Nanobody variants against L-rhamnose mutarotase

Target, L-rhamnose mutarotase: MKRKAFLIESKPGLSEEYKKRHNPIWPELKQELKKHGVCNYSIFLHENSESLFGYFEVEDEALFEKLGESEVMQQWWGYMTEVLVCESDQSLKAKEEMLSEVFHLD

Starting nanobody, numbered sequentially along the chain: EVQLVESGGGLVQPGGSLTLSCAASGFTLSSYAMAWYRQAPGKKRELVAGITKGGLAFYMDSVKGRFTISRDNAKNSVYLQMNSLRAEDTAVYYCATIEFKNSYSLLSPEVDLWGQGTLVTVSS

Folding the sequences together gives this model.
Amino acid sequence: MKRKAFLIESKPGLSEEYKKRHNPIWPELKQELKKHGVCNYSIFLHENSESLFGYFEVEDEALFEKLGESEVMQQWWGYMTEVLVCESDQSLKAKEEMLSEVFHLD
Amino acid sequence: EVQLVESGGGLVQPGGSLTLSCAASGFTLSSYAMAWYRQAPGKKRELVAGITKGGLAFYMDSVKGRFTISRDNAKNSVYLQMNSLRAEDTAVYYCATIEFKNSYSLLSPEVDLWGQGTLVTVSS
Repeated sequence: MKRKAFLIESKPGLSEEYKKRHNPIWPELKQELKKHGVCNYSIFLHENSESLFGYFEVEDEALFEKLGESEVMQQWWGYMTEVLVCESDQSLKAKEEMLSEVFHLD
Repeated sequence: EVQLVESGGGLVQPGGSLTLSCAASGFTLSSYAMAWYRQAPGKKRELVAGITKGGLAFYMDSVKGRFTISRDNAKNSVYLQMNSLRAEDTAVYYCATIEFKNSYSLLSPEVDLWGQGTLVTVSS
């Protein structure tokens, strides 16, 4: 089991829309995430900065590494680009930071 | 030479329709996800629609229900059917290849190749 965390930002004023799109997430996306070994996935909003902290666990790294090939996941990425700060106007890639684990307690 | 060439742009009245085409040369389109972007005068280039290798489409809210993206791998082409056009749809439309790279953020697609663009003008 590997623990992973990331930081992204919603566009100004769009954090509520970001939340709405996850509640509920697409049933097909839920199935794809689970199929690729993703579990215990939570996303937290820091409202003042509109920063979003994601945490998830990976049961199987080999399956997780194939998530980028999932067409449902690709469809989701395209859908979410409207509400996320991206690296550029020409990118679907959210501006992201990968976070390092500094502490864990079972 | 690897390139994408858009065609089908033109002048159309509000409520009208156009079909944009994007032909790939120098590579096989079937290996890529594809997208259409547009850039209106004085605006930033924005995503309009995309389609996966297997044909699953996604759309921005501003065009959902009016535009349809499709692909024909045998013709090495991608299309954008635009219906119920509005003045705000006036833009240069660009075809692009999308590469989805593995990422821990679950949000990591990138544009790999851009077309040259085709102008769509919606005006009465």

All structures here are computed rather than measured, and every effect on binding is a prediction drawn from them.

1. How does G55P, in the binder's CDR2, compare with the starting design, the first baseline? Result: It scores below the baseline. G55 only grazes target E71, and the proline variant cannot be placed reliably on the target. Proline may restrict a backbone shape that glycine allows, but there are no dependable new contacts to confirm this.

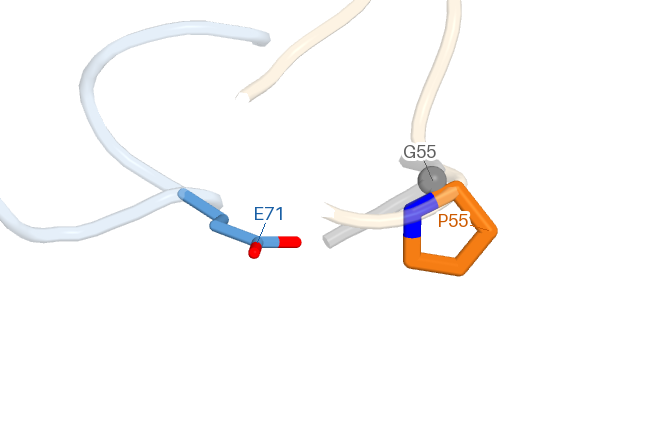
G55P beside target E71, with the old side chain in gray, the new one in orange and target residues in blue. In every panel, a dashed line is a polar contact in that particular model; only those that persist from model to model count as bonds in the text.

2. What does F100W do in CDR3? Result: The variant is predicted to bind worse. F100 lies against target Q74 and W77, whereas tryptophan adds a hydrogen bond to Q74 but leaves W77. Binder Y104 also loses target K4. In this loop, the new bond apparently does not repay the lost packing.

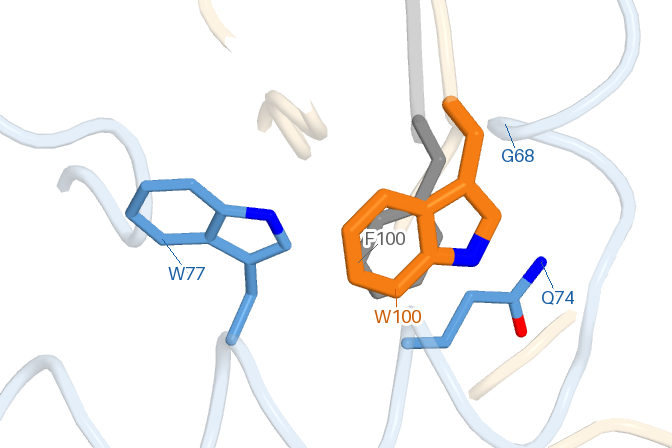
F100W with target G68, Q74 and W77.

3. How does L56S+Y104F, spanning CDR2 and CDR3, fare? Result: The pair scores below the baseline. Serine trades leucine's packing against target E71 and Q75 for a hydrogen bond to E71, while F104 keeps the tyrosine's contacts with target K4 and M98. The lost leucine surface is a plausible cause, though neither mutation is tested alone.

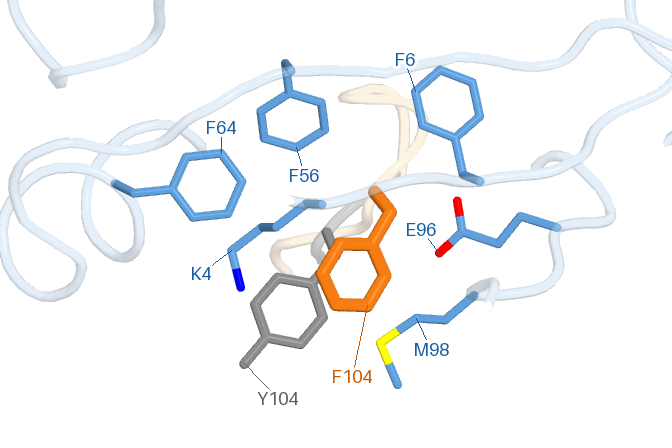
Y104F among target K4, F6, F56, F64, E96 and M98.

4. Does S108V in CDR3 change the prediction? Result: It scores about level with the baseline and is not kept. Serine scarcely reaches target W77 and K93, while valine rests against both. Nearby, binder Y104 gains target E96 but loses K4. Added contact does not by itself raise a design's standing.

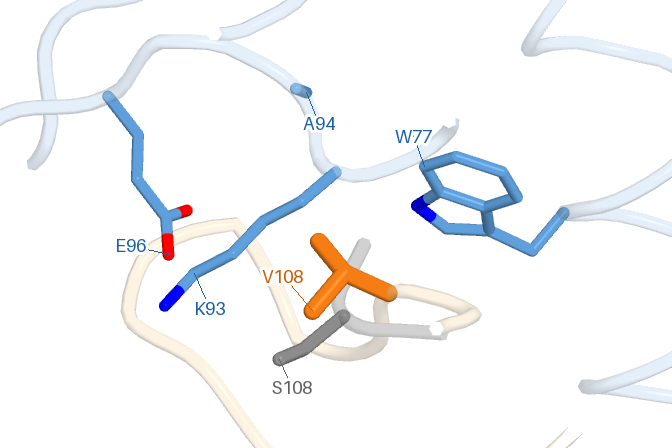
S108V near target W77, K93, A94 and E96.

5. What follows from P109G in CDR3? Result: It is predicted to bind better and becomes the baseline. Proline packs against target W77 and L92 and makes a main-chain hydrogen bond with K93. Glycine gives up that packing and bonds to the L92 backbone instead. Binder Y37 and E110 gain hydrogen bonds to the target's Q90 backbone and S91, respectively, although E110 loses its salt bridge to target K93. A smaller, more flexible residue may let CDR3 settle against this target loop.

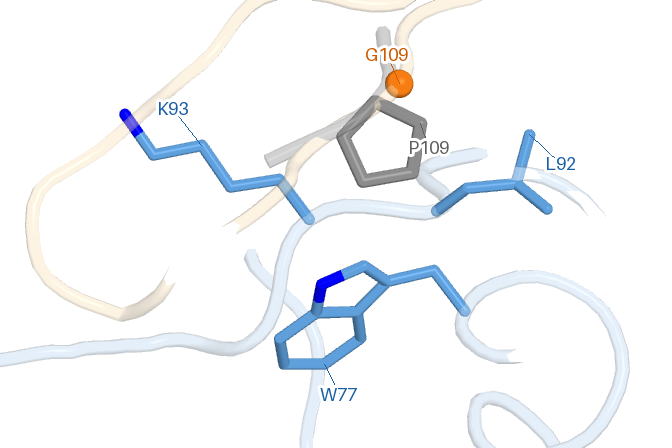
P109G with target W77, L92 and K93.

6. With G109 in place, how does L56S+F100Y compare? Result: It scores far below the baseline. Binder L56 spans target E71, V72 and Q75 on a helix, but serine retains only Q75. Y100 keeps phenylalanine's contacts with target Q74 and L92 and adds W77, while binder L107 loses target G68, M73 and Q74. Both variants containing L56S do poorly, which casts suspicion on it without isolating it.

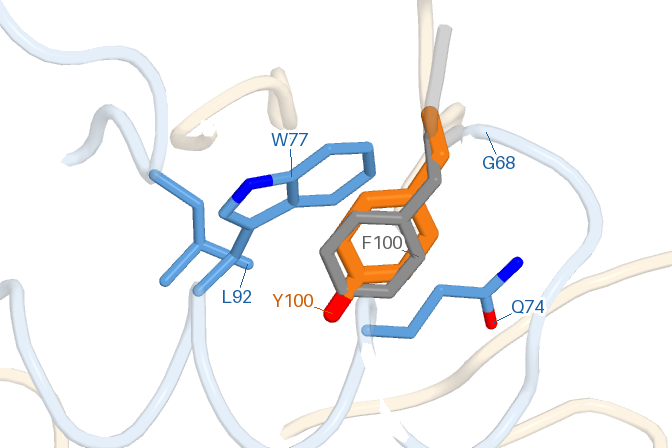
F100Y with target G68, Q74, W77 and L92.

7. What is the effect of F100L+L107I, both in CDR3? Result: Predicted binding is far worse. L100 keeps target Q74 but exchanges L92 for W77. Binder L107 sits against target G68, M73, Q74 and W77, whereas isoleucine meets K93 and A94 in the target loop. Leaving the helical patch may be costly, but the two mutations cannot be separated.

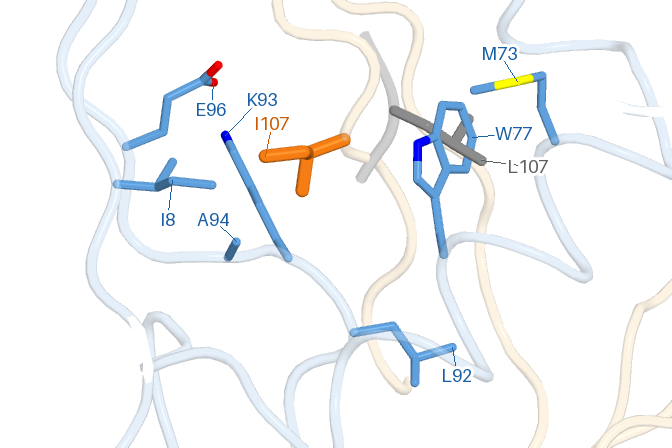
L107I with target I8, M73, W77, L92, K93, A94 and E96.

8. How does F100W fare on the baseline carrying P109G? Result: It scores about the same and is not adopted. Tryptophan preserves the packing against target Q74 and L92, adds W77 and hydrogen-bonds to Q74, while binder Y104 loses target M98. Unlike in variant 2, position 100 gives up no partner, suggesting that its effect depends on the surrounding loop.

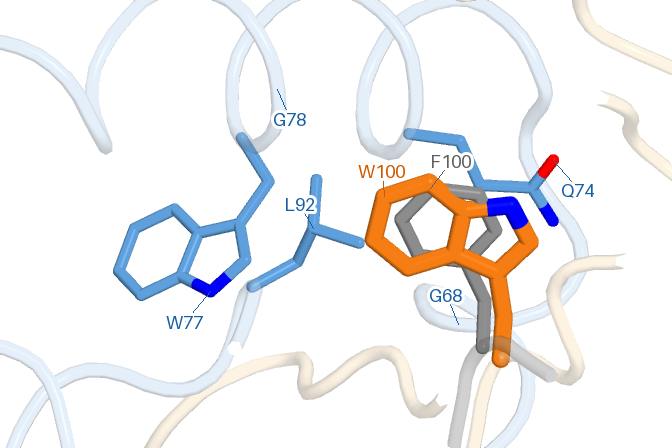
F100W among target G68, Q74, W77, G78 and L92.

9. What happens with T52Q in CDR2? Result: The variant scores far below the baseline. Threonine both hydrogen-bonds to target E71 and packs against it, and with glutamine no trustworthy arrangement of the complex emerges. Glutamine can also donate a hydrogen bond, so its extra length may be the difficulty.

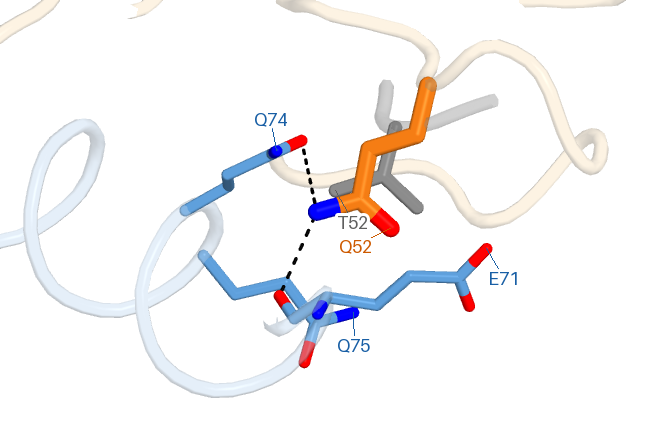
T52Q near target E71, Q74 and Q75.

10. Where does G109A stand? Result: Predicted binding is essentially unchanged, and glycine stays. Alanine retains the main-chain bond with target L92, packs against that residue and adds a backbone hydrogen bond to target S91. There seems to be room for a methyl group here, with no clear benefit.

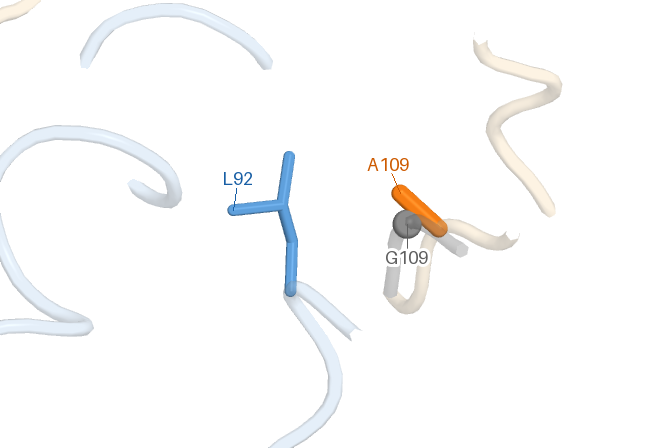
G109A beside target L92.

11. And G109S? Result: It is predicted to bind worse. Serine touches target L92 and hydrogen-bonds to its backbone, but the bond between the two main chains is gone. The hydroxyl may compete with the binder's own backbone for this partner, giving a less favorable arrangement.

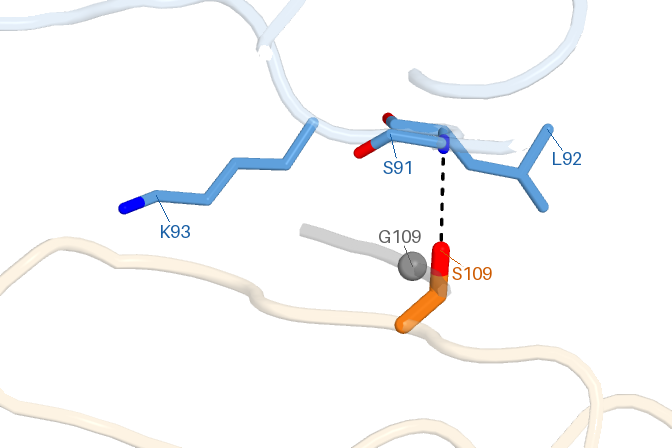
G109S with target S91, L92 and K93.

12. What does S103T do in CDR3? Result: It scores above the baseline and is carried forward with P109G. Serine only brushes target F64 and E96, whereas threonine hydrogen-bonds to E96 and packs against it. Binder L106 also gains target M73, and binder E110 no longer sits near the like charge of target E87. The branched side chain may hold the hydroxyl in a better position for the carboxylate.

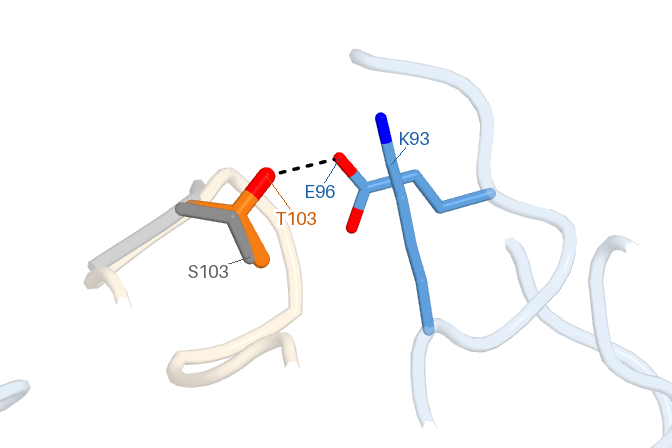
S103T with target K93 and E96.

13. How does I98V, near the start of CDR3, compare? Result: The two designs score about alike, so the baseline keeps isoleucine. Either side chain packs against target L92, suggesting that the extra carbon matters little. Binder E110 comes near target E87 again, without an evident net penalty.

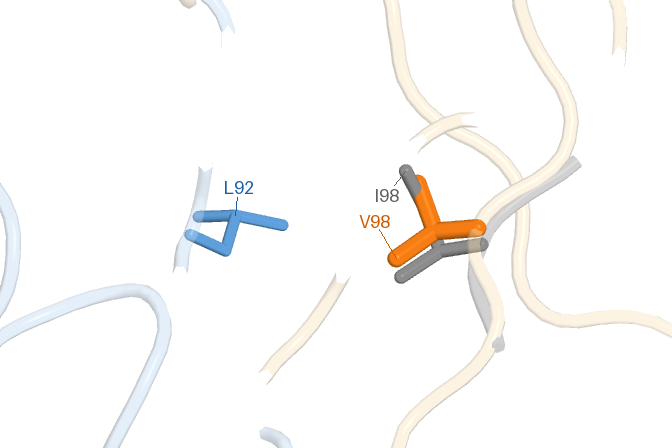
I98V beside target L92.

14. What comes of G109Y? Result: It is predicted to bind far worse. In the current baseline, G109 pairs its backbone with those of target L92 and K93. Tyrosine packs against target G78 and L92 but keeps only the K93 bond. Binder F100, Y104 and L106 lose packing with target L92, E96 and L67, respectively, so the bulky ring probably displaces other parts of CDR3.

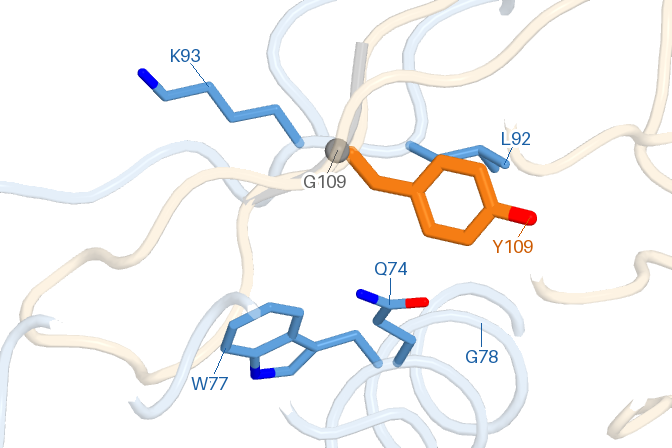
G109Y among target Q74, W77, G78, L92 and K93.

15. How does G109N fare? Result: It scores far below the baseline. Asparagine rests against target L92 but makes none of glycine's main-chain bonds, and binder T103 and Y104 lose contacts with target E96. Taken together, the variants at 109 suggest that this site favors a very small residue that leaves its backbone free to pair with target L92.

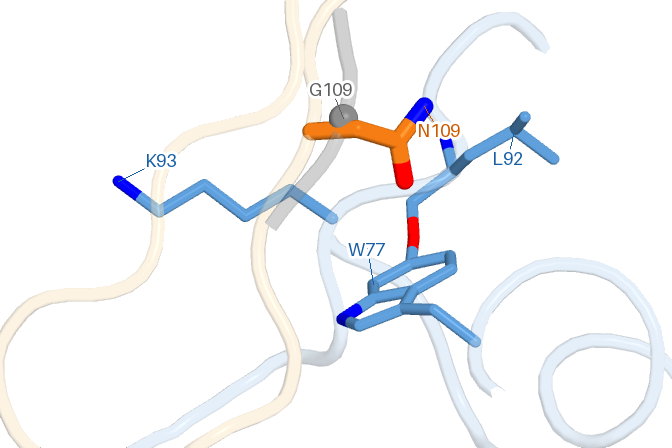
G109N with target W77, L92 and K93.

16. What is the effect of T52K, next to target E71? Result: Predicted binding is far worse. Threonine hydrogen-bonds to E71 and packs against it, while the lysine variant has no reliable modeled position. Opposite charges might seem a natural match, but as with glutamine, a long side chain may not fit where a short one does.

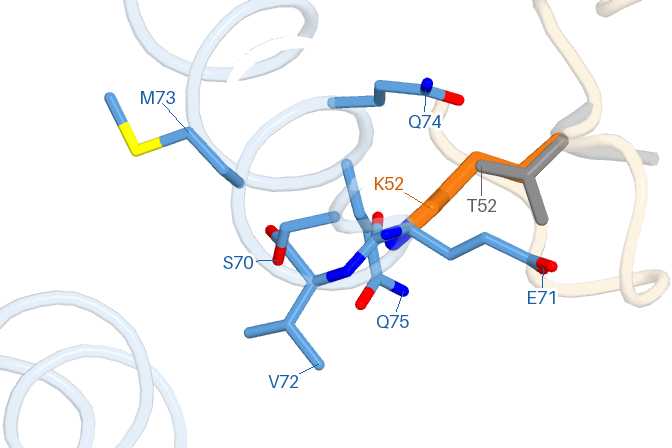
T52K laid onto the earlier design's pose, with target S70, E71, V72, M73, Q74 and Q75.

17. Where does S105G, in CDR3, leave the design? Result: It scores below the baseline. Serine packs against target F6 and E96 and hydrogen-bonds to E96 through both side chain and backbone. Glycine has only a glancing contact with target F64, and binder T103 loses E96 too. The serine probably helps anchor this stretch of the loop.

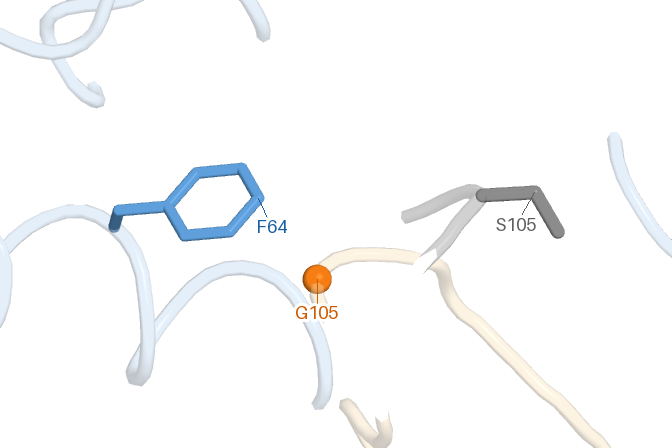
S105G near target F64, with the old binder laid onto the new pose.

18. How does A57S+L107D, in CDR2 and CDR3, compare? Result: The pair is predicted to bind worse. Binder residue 57 keeps its backbone hydrogen bond to target Q75. Aspartate at 107 leaves target G68, M73, Q74 and W77 for K93 and A94, and binder T103 loses target E96. A charge plausibly suits this largely nonpolar patch poorly. Isoleucine makes the same move, so leucine's shape may matter too, although neither substitution is tested alone.

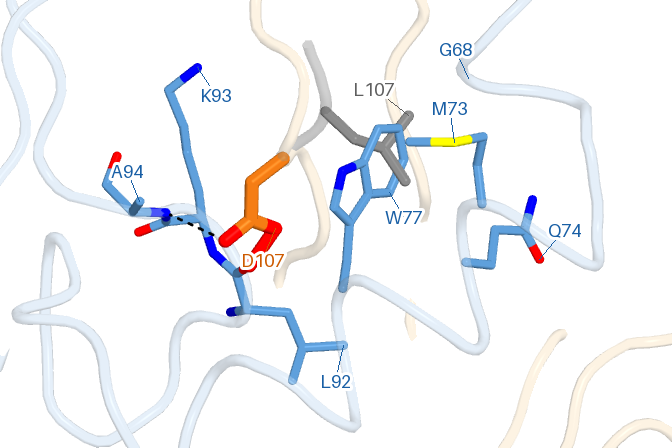
L107D with target G68, M73, Q74, W77, L92, K93 and A94.

19. What happens with F100W+L106G in CDR3? Result: The variant scores above the baseline and replaces it. W100 keeps phenylalanine's packing with target Q74 and L92, adds W77 and hydrogen-bonds to Q74. Binder L106 contacts target Y41, F56, F64, L67 and M73, whereas glycine hardly meets the target. Elsewhere, binder L47, T52 and Y104 gain target L92, Q74 and K4, respectively, while some packing with target E96 and G68 is lost. F100W alone is neutral on an earlier baseline, so glycine may help the loop accommodate the larger ring. L106G is never tested alone, however, and the contacts do not explain why losing so much packing is tolerated.

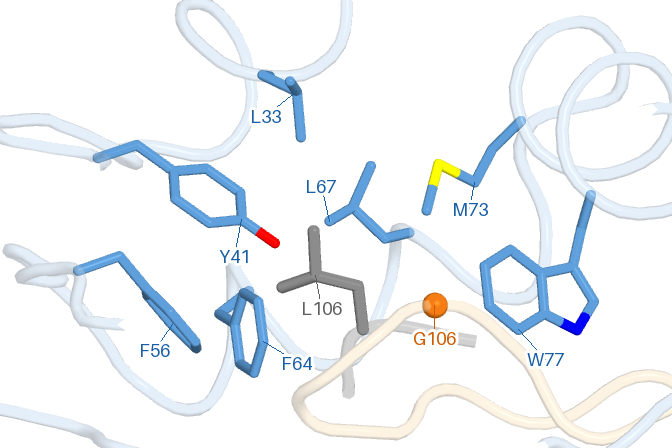
L106G among target L33, Y41, F56, F64, L67, M73 and W77.

The best design overall carries F100W+S103T+L106G+P109G. It is predicted to bind far better than the start, and its interface is modeled with confidence.

Final sequence: EVQLVESGGGLVQPGGSLTLSCAASGFTLSSYAMAWYRQAPGKKRELVAGITKGGLAFYMDSVKGRFTISRDNAKNSVYLQMNSLRAEDTAVYYCATIEWKNTYSGLSGEVDLWGQGTLVTVSS

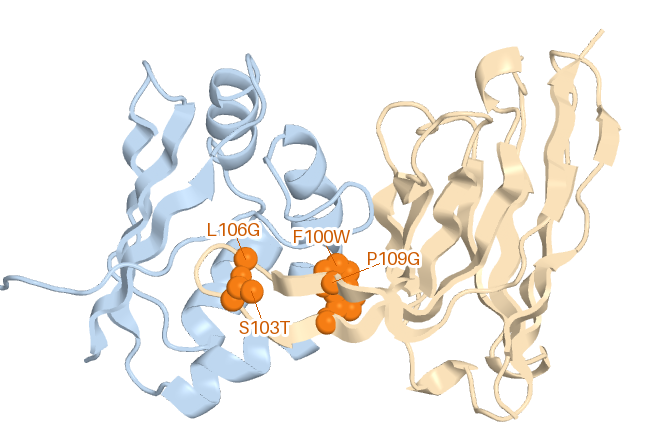
The final complex, with the target in pale blue, the binder in pale orange and the side chains that differ from the start as orange spheres.

Along the target helix from E71 to E82, the predictions favor a short hydrogen-bonding threonine at binder position 52 and, less certainly, leucines at 56 and 107. An aromatic residue at 100 spans target Q74 and L92, with tryptophan favored only in combination with G106. Binder F58, M60 and D61 also contact this helix, and D61 forms a salt bridge with target R21, but these positions are untested.

Around target E96, the predictions favor small hydroxyl side chains, threonine at binder 103 and serine at 105, with the ring of Y104 lying against the target's strands. At the target loop from Q90 to K93, they favor backbone pairing through glycine at binder 109, with alanine tolerated. Either isoleucine or valine serves at binder 98, and either serine or valine at 108.

The predictions disfavor proline at binder 55, long side chains at 52, removal of the serine at 105, and proline, polar or bulky residues at 109. Variants that replace L56 or L107 also score lower, though always alongside another mutation. Overall, the favored designs appear to let CDR3 meet the helix, the loop and E96 of the target together, even where that takes a smaller side chain.